The site posed a mixed chemical problem: a largely helical surface on which nonpolar side chains lay among charged ones, so that a binder had to cover the greasy groups without stranding the charges. The target was a DUF4325 domain-containing protein from Methanosphaera sp. rholeuAM74, and the binder was an antibody Fv. Every structure and every effect on binding was computed by a predictive model, and none was measured.

Target sequence: MTIELKIVNYLDEYLISDKMAIALFNQIKNISDEKIIFDFTDVKHITPDFATQYVFIRENMAKNIEEINLTEEQKAIFMIAKIEL

Starting Fv: VH: QVQLVQSGAEVKKPGASVKVSCKASGYTFTESLNSWVRQAPGQGIEWMGWIVIQFGYPNYAQKVQGRVTMTTDRSTSTAYMDLRSLRSDDTAVYYCARGFYDEDSGSKGRRYMLVWGQGTTVTVSS VL: DVVMTQSPLSLPVTLGQPASISCRSSQSLGSDYRYLRINWFQQRPGQSPRRLIYKASNRASGVPDRFSGSGSGTDFTLKISRVEAEDVGFYYCMQFGNFAATFGGGTKVEIK

Predicted starting complex, target first:
């Protein structure tokens, strides 16, 4: 079972804080679907603080999370957030 | 075994440009950053910037913003750093470094590996 | 930019004795060890840098357990529990909390 959720309907066009990532995942924690697709259409900016918290929560969840409609910049920011340098 | 091999030493005059290359061998191109640092003679390490190889997305240190361009050539697994308007205080050894995930090196998850190039000496003198 | 201040600049140590290196950031890097973007690097004479510690306290692969890191907020420490001859060289902290890295000025460890 899969549900597709548009990020701007749950948060904002500007994803700027770690608290916003926490709020996103709190809003979806009771969804019974095994797979969740986050649709990043209309997201204009993602900060390092948001990306860091998002990746941490995502990678420690049992649910299958997929991101779609990321810009190349947004894909890069999430990739940097995974890296431990 | 992943290795990063950098281009050879350069001697330049003030006002010139230098382009240092950093070629990876021993792996298939994956999600990776190529970082550039430098170390002036007898000094500490200074970060120059990095580029997300897969997307060509650079992030530069404020001190060199406007004088540096970092690029990649995915077909040759090579990253480049082009530093322009050279000054004598740009004299340094320039290093590249890349992170790789090694998914099966004795752990259940991916293990992050950081590999450094051998360094490229750039001398700027009149 | 986030400024990283290391101390001491030079650290002569007797073989087998502990060594401690301090790094302070001009801005908080946070208190949650799961997200701390501060690393420690070793540079032996004539060699490229080598990562020792990531996320303030995690040893990188292949690093001996005599190396340990700690700290949060603005204050971070690298410790060597028993210095060996091979530990001679320079040590650097590096932060990248805002995806723009800055290094500390370095600490020279030498055997006295």
């Amino acid at each position: 079972m899969t549900i597709e959720l548009k990020i701007v309907n749950y948060l904002d066009e500007y994803l700027i804080s770690d608290k916003m990532a926490i709020a996103l995942f709190n809003q979806i924690k009771n969804i019974s679907d095994e797979k969740i697709i986050f649709d990043f259409t209309d997201v204009k900016h993602i900060t390092p603080d948001f990306a860091t918290q998002y990746v941490f929560i995502r990678e420690n969840m049992a649910k299958n999370i997929e991101e779609i409609n990321l810009t190349e910049e947004q894909k890069a920011i999430f990739m940097i957030a995974k890296i431990e340098l | 075994q992943v290795q990063l091999v950098q281009s050879g030493a350069e001697v330049k005059k003030p006002g010139a440009s230098v382009k240092v290359s950093c070629k990876a061998s021993g792996y298939t191109f994956t999600e990776s950053l190529n970082s550039w640092v430098r170390q002036a003679p007898g000094q500490g390490i200074e970060w120059m910037g990095w580029i997300v190889i897969q997307f060509g997305y650079p992030n530069y240190a404020q001190k060199v913003q406007g004088r540096v361009t970092m690029t990649t050539d995915r077909s040759t697994s090579t990253a480049y750093m082009d530093l322009r308007s050279l000054r004598s205080d740009d004299t340094a050894v320039y290093y590249c470094a890349r992170g790789f995930y090694d998914e099966d090196s004795g752990s259940k998850g991916r293990r992050y590996m950081l590999v450094w190039g051998q360094g490229t000496t750039v001398t700027v003198s009149s | 930019d986030v400024v990283m201040t290391q101390s001491p600049l030079s650290l002569p140590v007797t073989l087998g004795q502990p060594a401690s290196i301090s790094c302070r950031s001009s801005q908080s890097l946070g208190s949650d060890y799961r997200y701390l973007r501060i690393n420690w690097f070793q540079q032996r004479p004539g060699q490229s840098p080598r990562r020792l510690i990531y996320k303030a306290s995690n040893r990188a692969s292949g690093v001996p357990d005599r190396f340990s890191g700690s700290g949060s907020g603005t204050d971070f420490t690298l410790k060597i529990s028993r210095v060996e001859a091979e530990d001679v060289g320079f040590y650097y902290c590096m932060q990248f909390g805002n995806f723009a890295a800055t290094f500390g000025g370095g600490t020279k460890v030498e055997i006295k």

Residues were numbered sequentially along each chain, with no antibody numbering scheme. In the starting model, heavy-chain Trp50, Val52, Phe55 and Tyr57 lay along the target helix from Glu72 to Ile80. Light-chain CDR-L1 covered target Thr52, Gln53 and Phe56, and both chains met the target's end at Ile83, Glu84 and Leu85. Each trial was compared with the best design so far, called the reference.

Trial 1 changed light-chain Arg37 to Leu and light-chain Phe96 to Ser. The arginine had hydrogen-bonded to target Thr52 and the backbone of Ala81, and the phenylalanine had rested on target Leu85. The variant ranked far lower and could not be placed reliably on the target. The starting interface may have depended on those contacts, though the two mutations could not be judged separately.

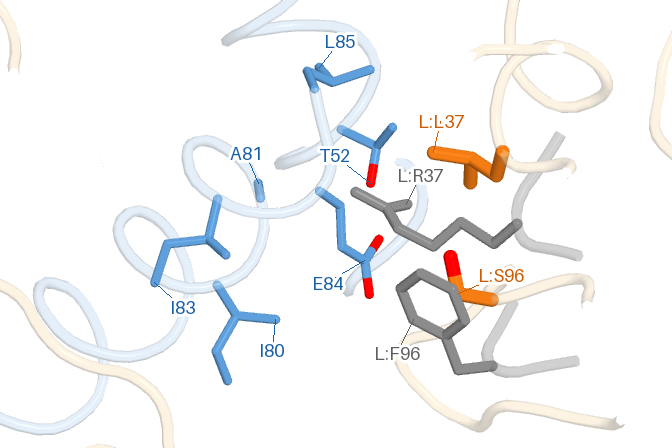
Light-chain Arg37 to Leu and Phe96 to Ser, with old side chains in gray, new ones in orange, and target residues including Thr52, Ala81 and Leu85 in blue. Dashes in these pictures mark polar contacts in a single prediction; the description keeps to bonds found in a majority of the models.

Trial 2 changed heavy-chain Arg110 to Glu and Tyr112 to Arg, both in CDR-H3. Arg110 had made no lasting contact, while Tyr112 had lain against target Ile83 and Glu84. Predicted affinity rose, and the variant became the reference. The new arginine formed salt bridges with target Glu59 and Glu84 and a hydrogen bond to the backbone of Lys82. Heavy-chain Tyr101 switched its hydrogen bond from that backbone to target Glu59, and heavy-chain Glu103 paired with target Arg58. A cation between acidic groups was a plausible source of the gain, although Glu110 could have contributed indirectly.

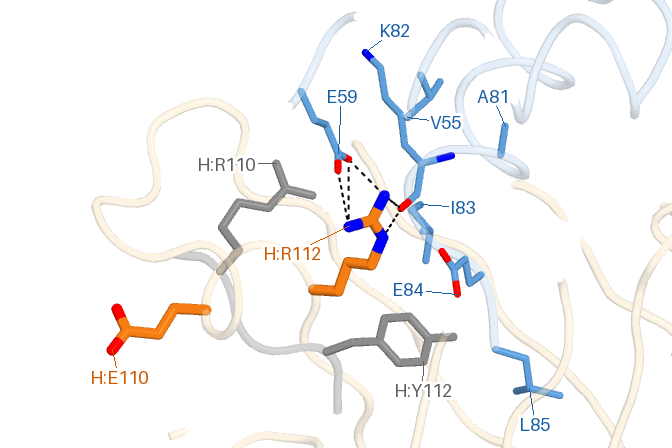
Heavy-chain Tyr112 to Arg and Arg110 to Glu, with target Glu59, Lys82, Ile83 and Glu84.

In trial 3, heavy-chain Leu33 to Phe was paired with heavy-chain Val52 to Leu. Leu33 had touched target Ile80 and Ile83, and Val52 had touched target Ala76 and Met79. The pair scored far below the reference, and no dependable complex emerged. Both replacements were still nonpolar but larger, which suggested crowding against the helix at one or both positions.

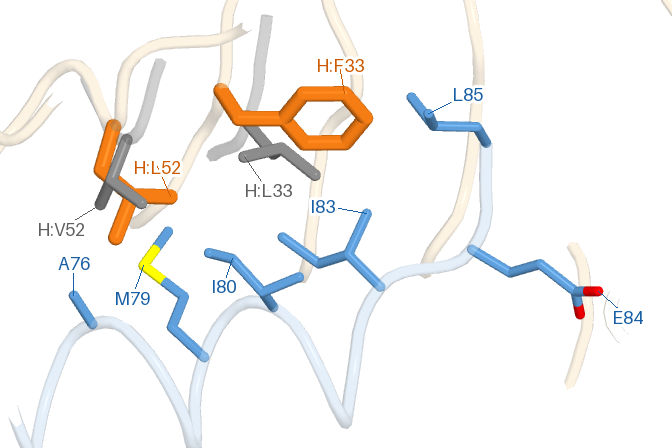
Heavy-chain Val52 to Leu and Leu33 to Phe, beside target Ala76, Met79, Ile80 and Ile83.

Trial 4 repeated light-chain Arg37 to Leu and Phe96 to Ser on the current reference. Here Arg37 had formed a salt bridge with target Asp49 and hydrogen bonds to Thr52 and the Pro48 backbone, while Phe96 had leaned on target Glu84. The variant ranked about level and was not kept. Leu37 settled against target Thr52, Ser96 hydrogen-bonded to target Glu84, and light-chain Lys55 gained a salt bridge with target Glu59. The contrast with trial 1 suggested that the altered CDR-H3 had made the interface less reliant on these light-chain residues.

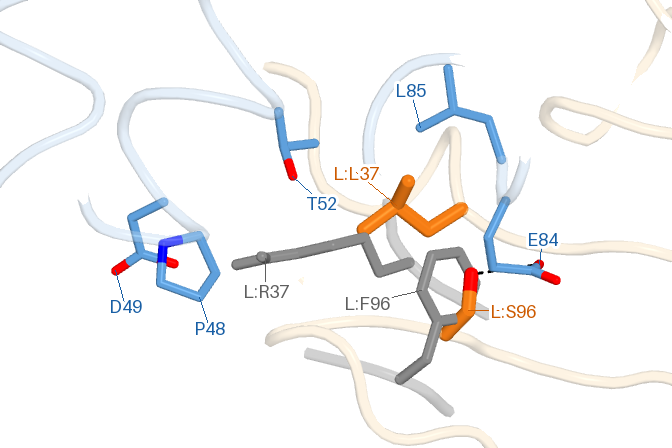
Light-chain Arg37 to Leu and Phe96 to Ser, with target Pro48, Asp49, Thr52 and Glu84.

Trial 5 combined heavy-chain Ser32 to Tyr with heavy-chain Lys108 to Gly. The serine had only grazed target Ile83, and the lysine had held no steady partner. This was a much poorer predicted binder, with an uncertain placement. The old contacts did not explain the drop; a bulky ring in CDR-H1 or a more flexible CDR-H3 might have disturbed loop shape.

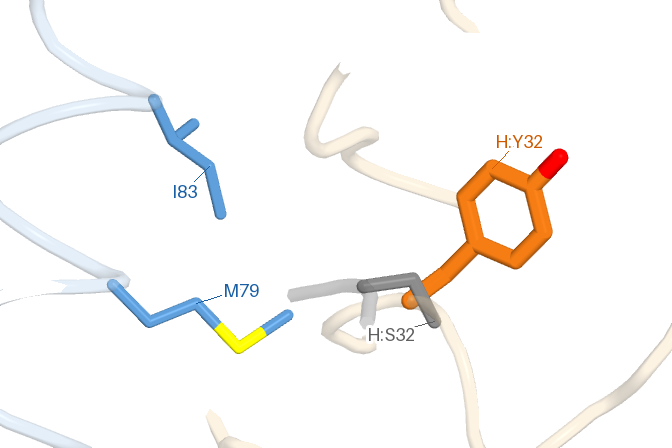
Heavy-chain Ser32 to Tyr, near target Met79 and Ile83.

Trial 6 changed heavy-chain Ser35 to Gly and light-chain Phe99 to Val. The serine had sat at the edge of target Leu85, while the CDR-L3 phenylalanine had spanned target Pro48, Ile77, Ile80 and Ala81. Predicted affinity fell sharply, and the model found no convincing way to dock the variant. Valine was probably too short to cover that nonpolar patch, though the glycine may have shared the blame.

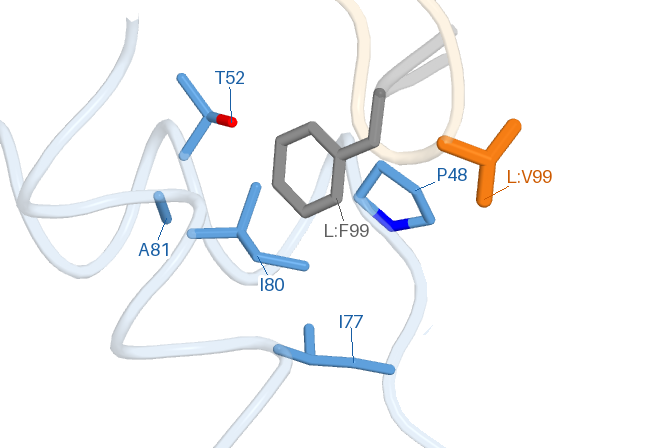
Light-chain Phe99 to Val, overlaid on the reference pose with target Pro48, Ile77, Ile80 and Ala81.

Trial 7 made a single mutation, light-chain Ser31 to Arg, at a CDR-L1 position with no regular target contact. Predicted affinity was essentially unchanged, and the reference stood. The arginine found no partner either, so its charge presumably stayed in solvent.

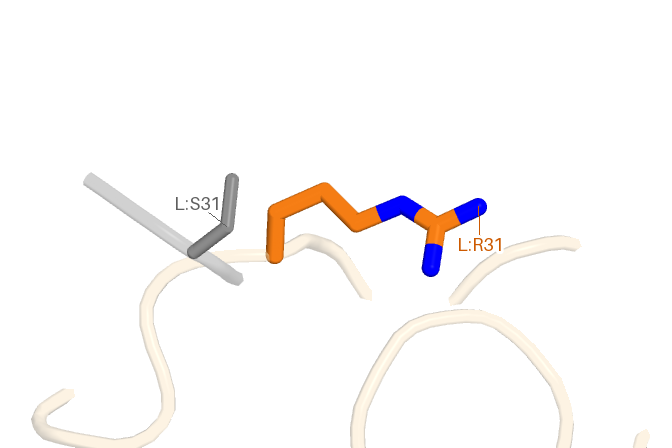
Light-chain Ser31 to Arg, with no target residue near enough to draw.

Trial 8 changed light-chain Phe99 to Tyr, adding a hydroxyl to the ring that had covered target Pro48, Ile77, Ile80 and Ala81. The variant ranked lower. Tyrosine retained most of the packing and hydrogen-bonded to the backbone of target Ile77 and Ala81, but light-chain Arg37 lost its bond to the target Pro48 backbone. The new bonds apparently did not repay the cost of stripping water from the hydroxyl and fitting it into a nonpolar site.

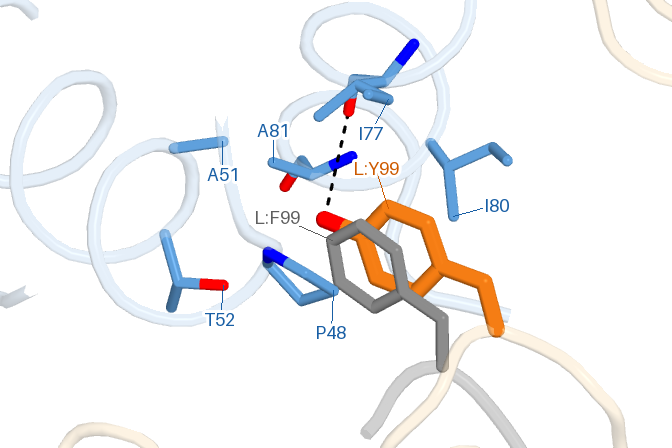
Light-chain Phe99 to Tyr, among target Pro48, Ile77, Ile80 and Ala81.

Trial 9 changed heavy-chain Phe55 to Lys and light-chain Phe99 to Lys. The first ring had lain across target Glu72, Lys75 and Met79, and the second on the patch around target Pro48 and Ile80. The result scored far below the reference and gave no trustworthy structure. A charge on that nonpolar patch was a likely penalty, but it could not be separated from the loss of the heavy-chain ring.

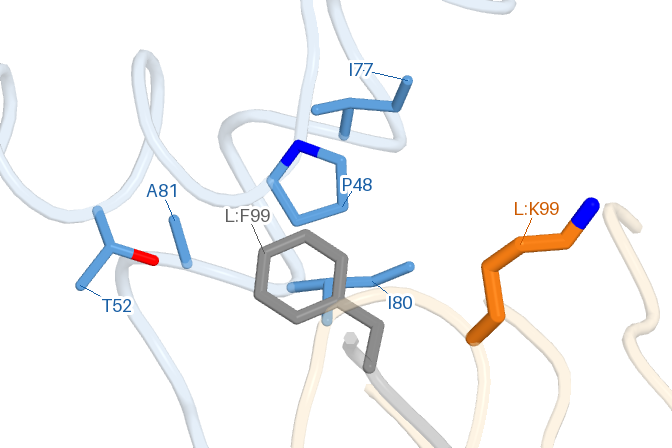
Light-chain Phe99 to Lys, overlaid on the reference pose with target Pro48, Ile77, Ile80 and Ala81.

In trial 10, heavy-chain Gly99 to Tyr accompanied light-chain Asn98 to Val. The old residues had just brushed target Ile83 and Pro48, respectively. The variant scored about the same as the reference and was not carried forward. The tyrosine met target Ile83 and Leu85, and the valine met target Pro48. However, the Fv shifted, and the salt bridge to target Glu84 passed from heavy-chain Arg112 to light-chain Arg51, while light-chain Arg34 left target Phe56. Gains and losses appeared to cancel.

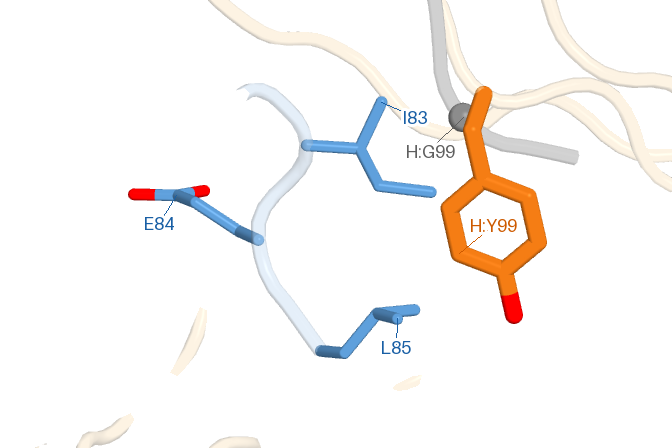
Heavy-chain Gly99 to Tyr, beside target Ile83, Glu84 and Leu85.

Trial 11 changed heavy-chain Ser35 to Thr and Tyr57 to Trp. The serine had been in marginal contact with target Leu85, and the tyrosine had rested on target Glu73 and Ala76. The variant ranked far lower, and its binding mode was unresolved. Extra bulk at either position may have been hard to accommodate, conservative as both mutations looked.

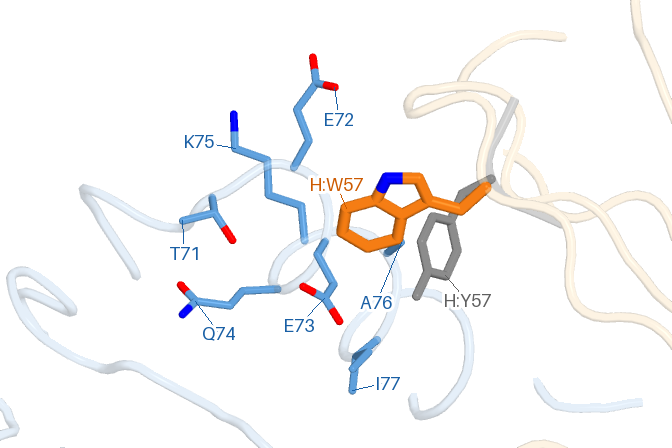
Heavy-chain Tyr57 to Trp, overlaid on the reference pose with target Glu72, Glu73 and Ala76.

Trial 12 paired heavy-chain Ser32 to Arg with light-chain Gly97 to Leu. These small residues had scarcely reached target Ile83 and Pro48, respectively. Predicted affinity fell steeply, leaving no reliable contacts to inspect. As in trial 5, a large side chain at heavy-chain position 32 may not have fitted, but losing the glycine could equally have strained CDR-L3.

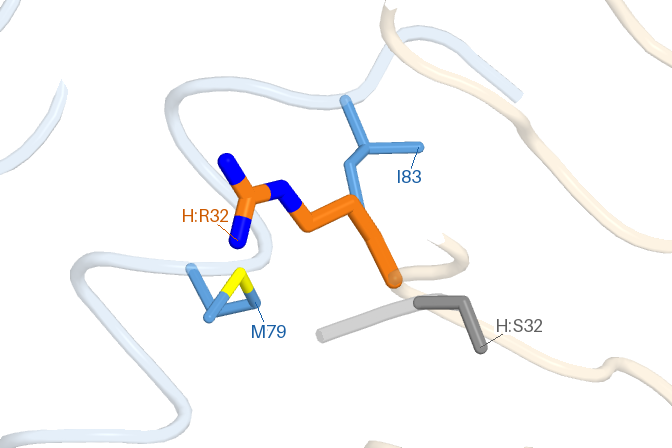
Heavy-chain Ser32 to Arg, near target Met79 and Ile83.

Trial 13 changed heavy-chain Leu33 to His and Arg112 to Glu. The leucine had sat against target Ile80 and Ile83, and the arginine had linked target Glu59, Glu84 and the Lys82 backbone. The variant was a far poorer predicted binder, with no well-defined position on the target. Repulsion between carboxylates was a likely cause, perhaps compounded by a polar ring facing the isoleucines.

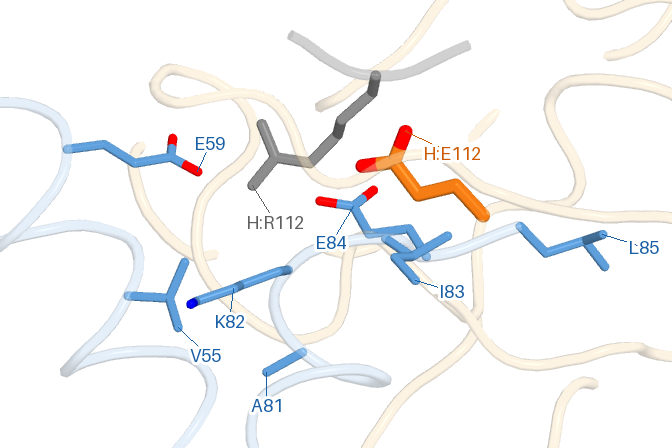
Heavy-chain Arg112 to Glu, overlaid on the reference pose with target Glu59, Lys82 and Glu84.

Trial 14 changed heavy-chain Arg112 to Thr and light-chain Phe99 to Ile. The arginine had paired with target Glu59 and Glu84, and the ring had reached from target Pro48 to Ile77, Ile80 and Ala81. The variant scored far below the reference. Threonine only skimmed target Lys82 and Glu84, isoleucine hardly reached target Pro48, and light-chain Arg37 lost its salt bridge with target Asp49. Both new side chains seemed too short for their sites, and threonine also lacked the charge.

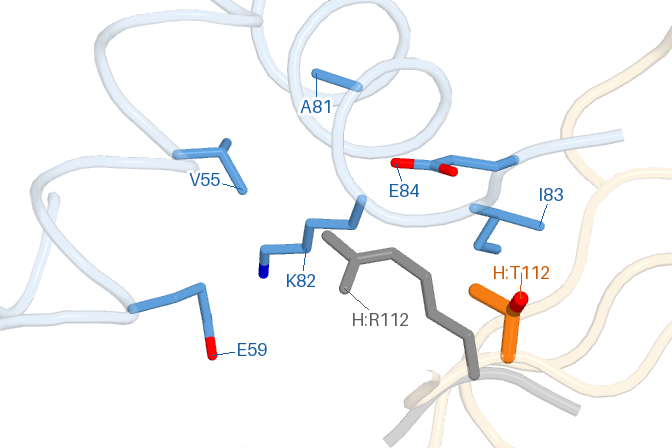
Heavy-chain Arg112 to Thr, with target Glu59, Lys82 and Glu84.

Trial 15 combined heavy-chain Phe55 to Gly with heavy-chain Ala97 to Leu. The ring had covered target Glu72, Lys75 and Met79, whereas the alanine had made no consistent contact. The pair ranked much lower and could not be docked with confidence. Glycine presumably gave up the packing on the helix, and leucine may have crowded the base of CDR-H3.

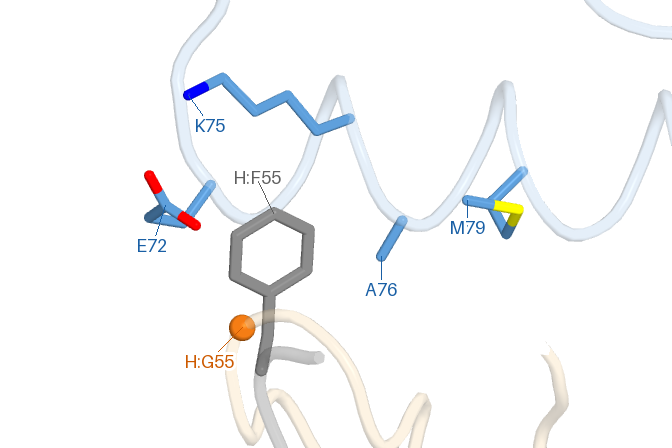
Heavy-chain Phe55 to Gly, beside target Glu72, Lys75, Ala76 and Met79.

Trial 16 changed only heavy-chain Arg112 to Asp, replacing the partner of target Glu59 and Glu84. Predicted affinity fell a long way, and no credible complex remained. This mutation isolated the position's importance. Together with trials 13 and 14, it suggested that the acidic pocket suited a long, positive side chain and repelled a negative one.

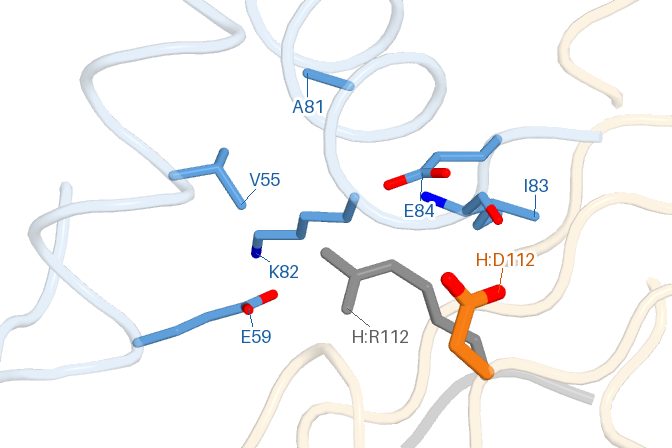
Heavy-chain Arg112 to Asp, overlaid on the reference pose with target Glu59, Lys82 and Glu84.

Trial 17 changed only light-chain Arg37 to Leu, replacing the residue that had bonded to target Asp49, Thr52 and the Pro48 backbone. The variant scored above the reference and replaced it. Leucine lay against target Thr52, while heavy-chain Phe55 gained contact with target Ala76, heavy-chain Trp116 with target Leu85, and light-chain Tyr33 with target Ile22. Heavy-chain Arg112 let go of target Glu84, and light-chain Tyr35 left target Thr52. The smaller, uncharged residue may have allowed closer nonpolar packing overall. Comparison with trial 4 implied that light-chain Phe96 to Ser had cancelled this benefit.

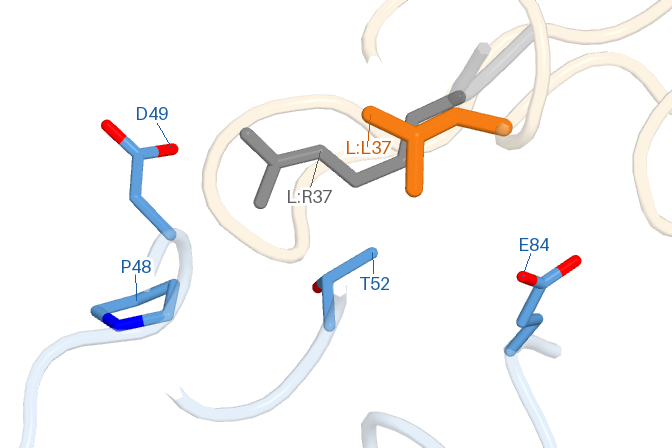
Light-chain Arg37 to Leu, with target Pro48, Asp49, Thr52 and Glu84.

Trial 18 changed heavy-chain Gln54 to Glu and Pro58 to Ala, at CDR-H2 positions that had made no sustained target contact. The variant was a better predicted binder and became the reference. Neither new residue engaged the target. Elsewhere, heavy-chain Lys108 came to rest on target Glu59 and hydrogen-bonded to target Asn60, while heavy-chain Phe55 lost target Ala76. The contacts did not show how either mutation had produced the gain.

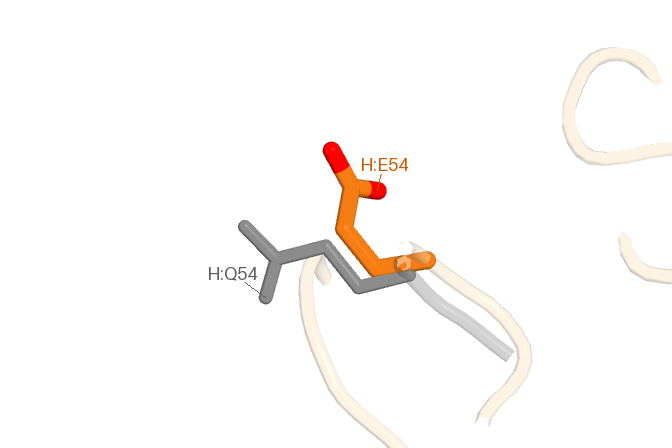
Heavy-chain Gln54 to Glu, with no target residue near enough to draw.

The trial 18 design was the best overall, ranking far higher than the start, with a confidently predicted interface. It carried heavy-chain Gln54 to Glu, Pro58 to Ala, Arg110 to Glu and Tyr112 to Arg, together with light-chain Arg37 to Leu.

Final Fv: VH: QVQLVQSGAEVKKPGASVKVSCKASGYTFTESLNSWVRQAPGQGIEWMGWIVIEFGYANYAQKVQGRVTMTTDRSTSTAYMDLRSLRSDDTAVYYCARGFYDEDSGSKGERRMLVWGQGTTVTVSS VL: DVVMTQSPLSLPVTLGQPASISCRSSQSLGSDYRYLLINWFQQRPGQSPRRLIYKASNRASGVPDRFSGSGSGTDFTLKISRVEAEDVGFYYCMQFGNFAATFGGGTKVEIK

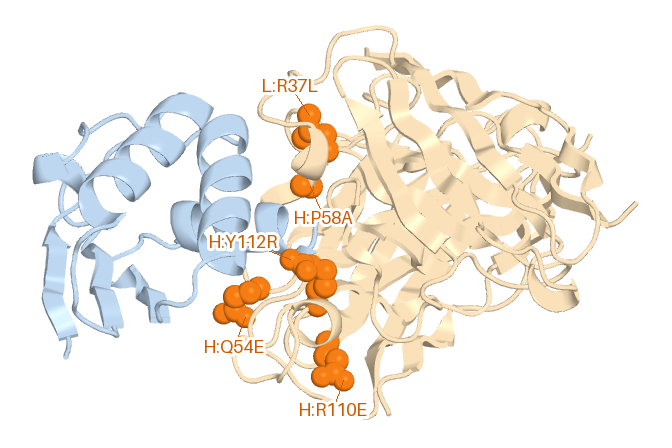
The whole final complex, with the target in pale blue, the binder in pale orange, and side chains that differ from the start as orange spheres.

Overall, the predictions favored a closely fitted nonpolar core with matched charges beside it. In the final model, heavy-chain Leu33, Trp50, Val52, Phe55 and Tyr57 lined the target helix from Glu72 to Ile83. Target Leu85 nestled among heavy-chain Leu33, Ser35, Leu114 and Trp116 and light-chain Phe41 and Met94. Light-chain Tyr33 met target Asp18 and Asp49, and light-chain Leu36 covered target Thr52, Gln53 and Phe56. The patch of target Pro48, Ile77, Ile80 and Ala81 was best served by phenylalanine at light-chain position 99, where even tyrosine ranked lower. With the altered CDR-H3 in place, leucine was favored over arginine at light-chain position 37, and phenylalanine over serine at light-chain position 96.

On the charged side, the predictions favored a long cation at heavy-chain position 112, reaching target Glu59 and the Lys82 backbone. It was supported by heavy-chain Tyr101, Glu103 and Lys108, while light-chain Lys55 paired with target Glu84. The clearest things to avoid were an acid at heavy-chain position 112 and added polarity at light-chain position 99. On the weaker evidence of paired mutations, the predictions also favored keeping the ring at heavy-chain position 55 and avoiding extra bulk at heavy-chain positions 32, 33, 35, 52 and 57 and light-chain position 97.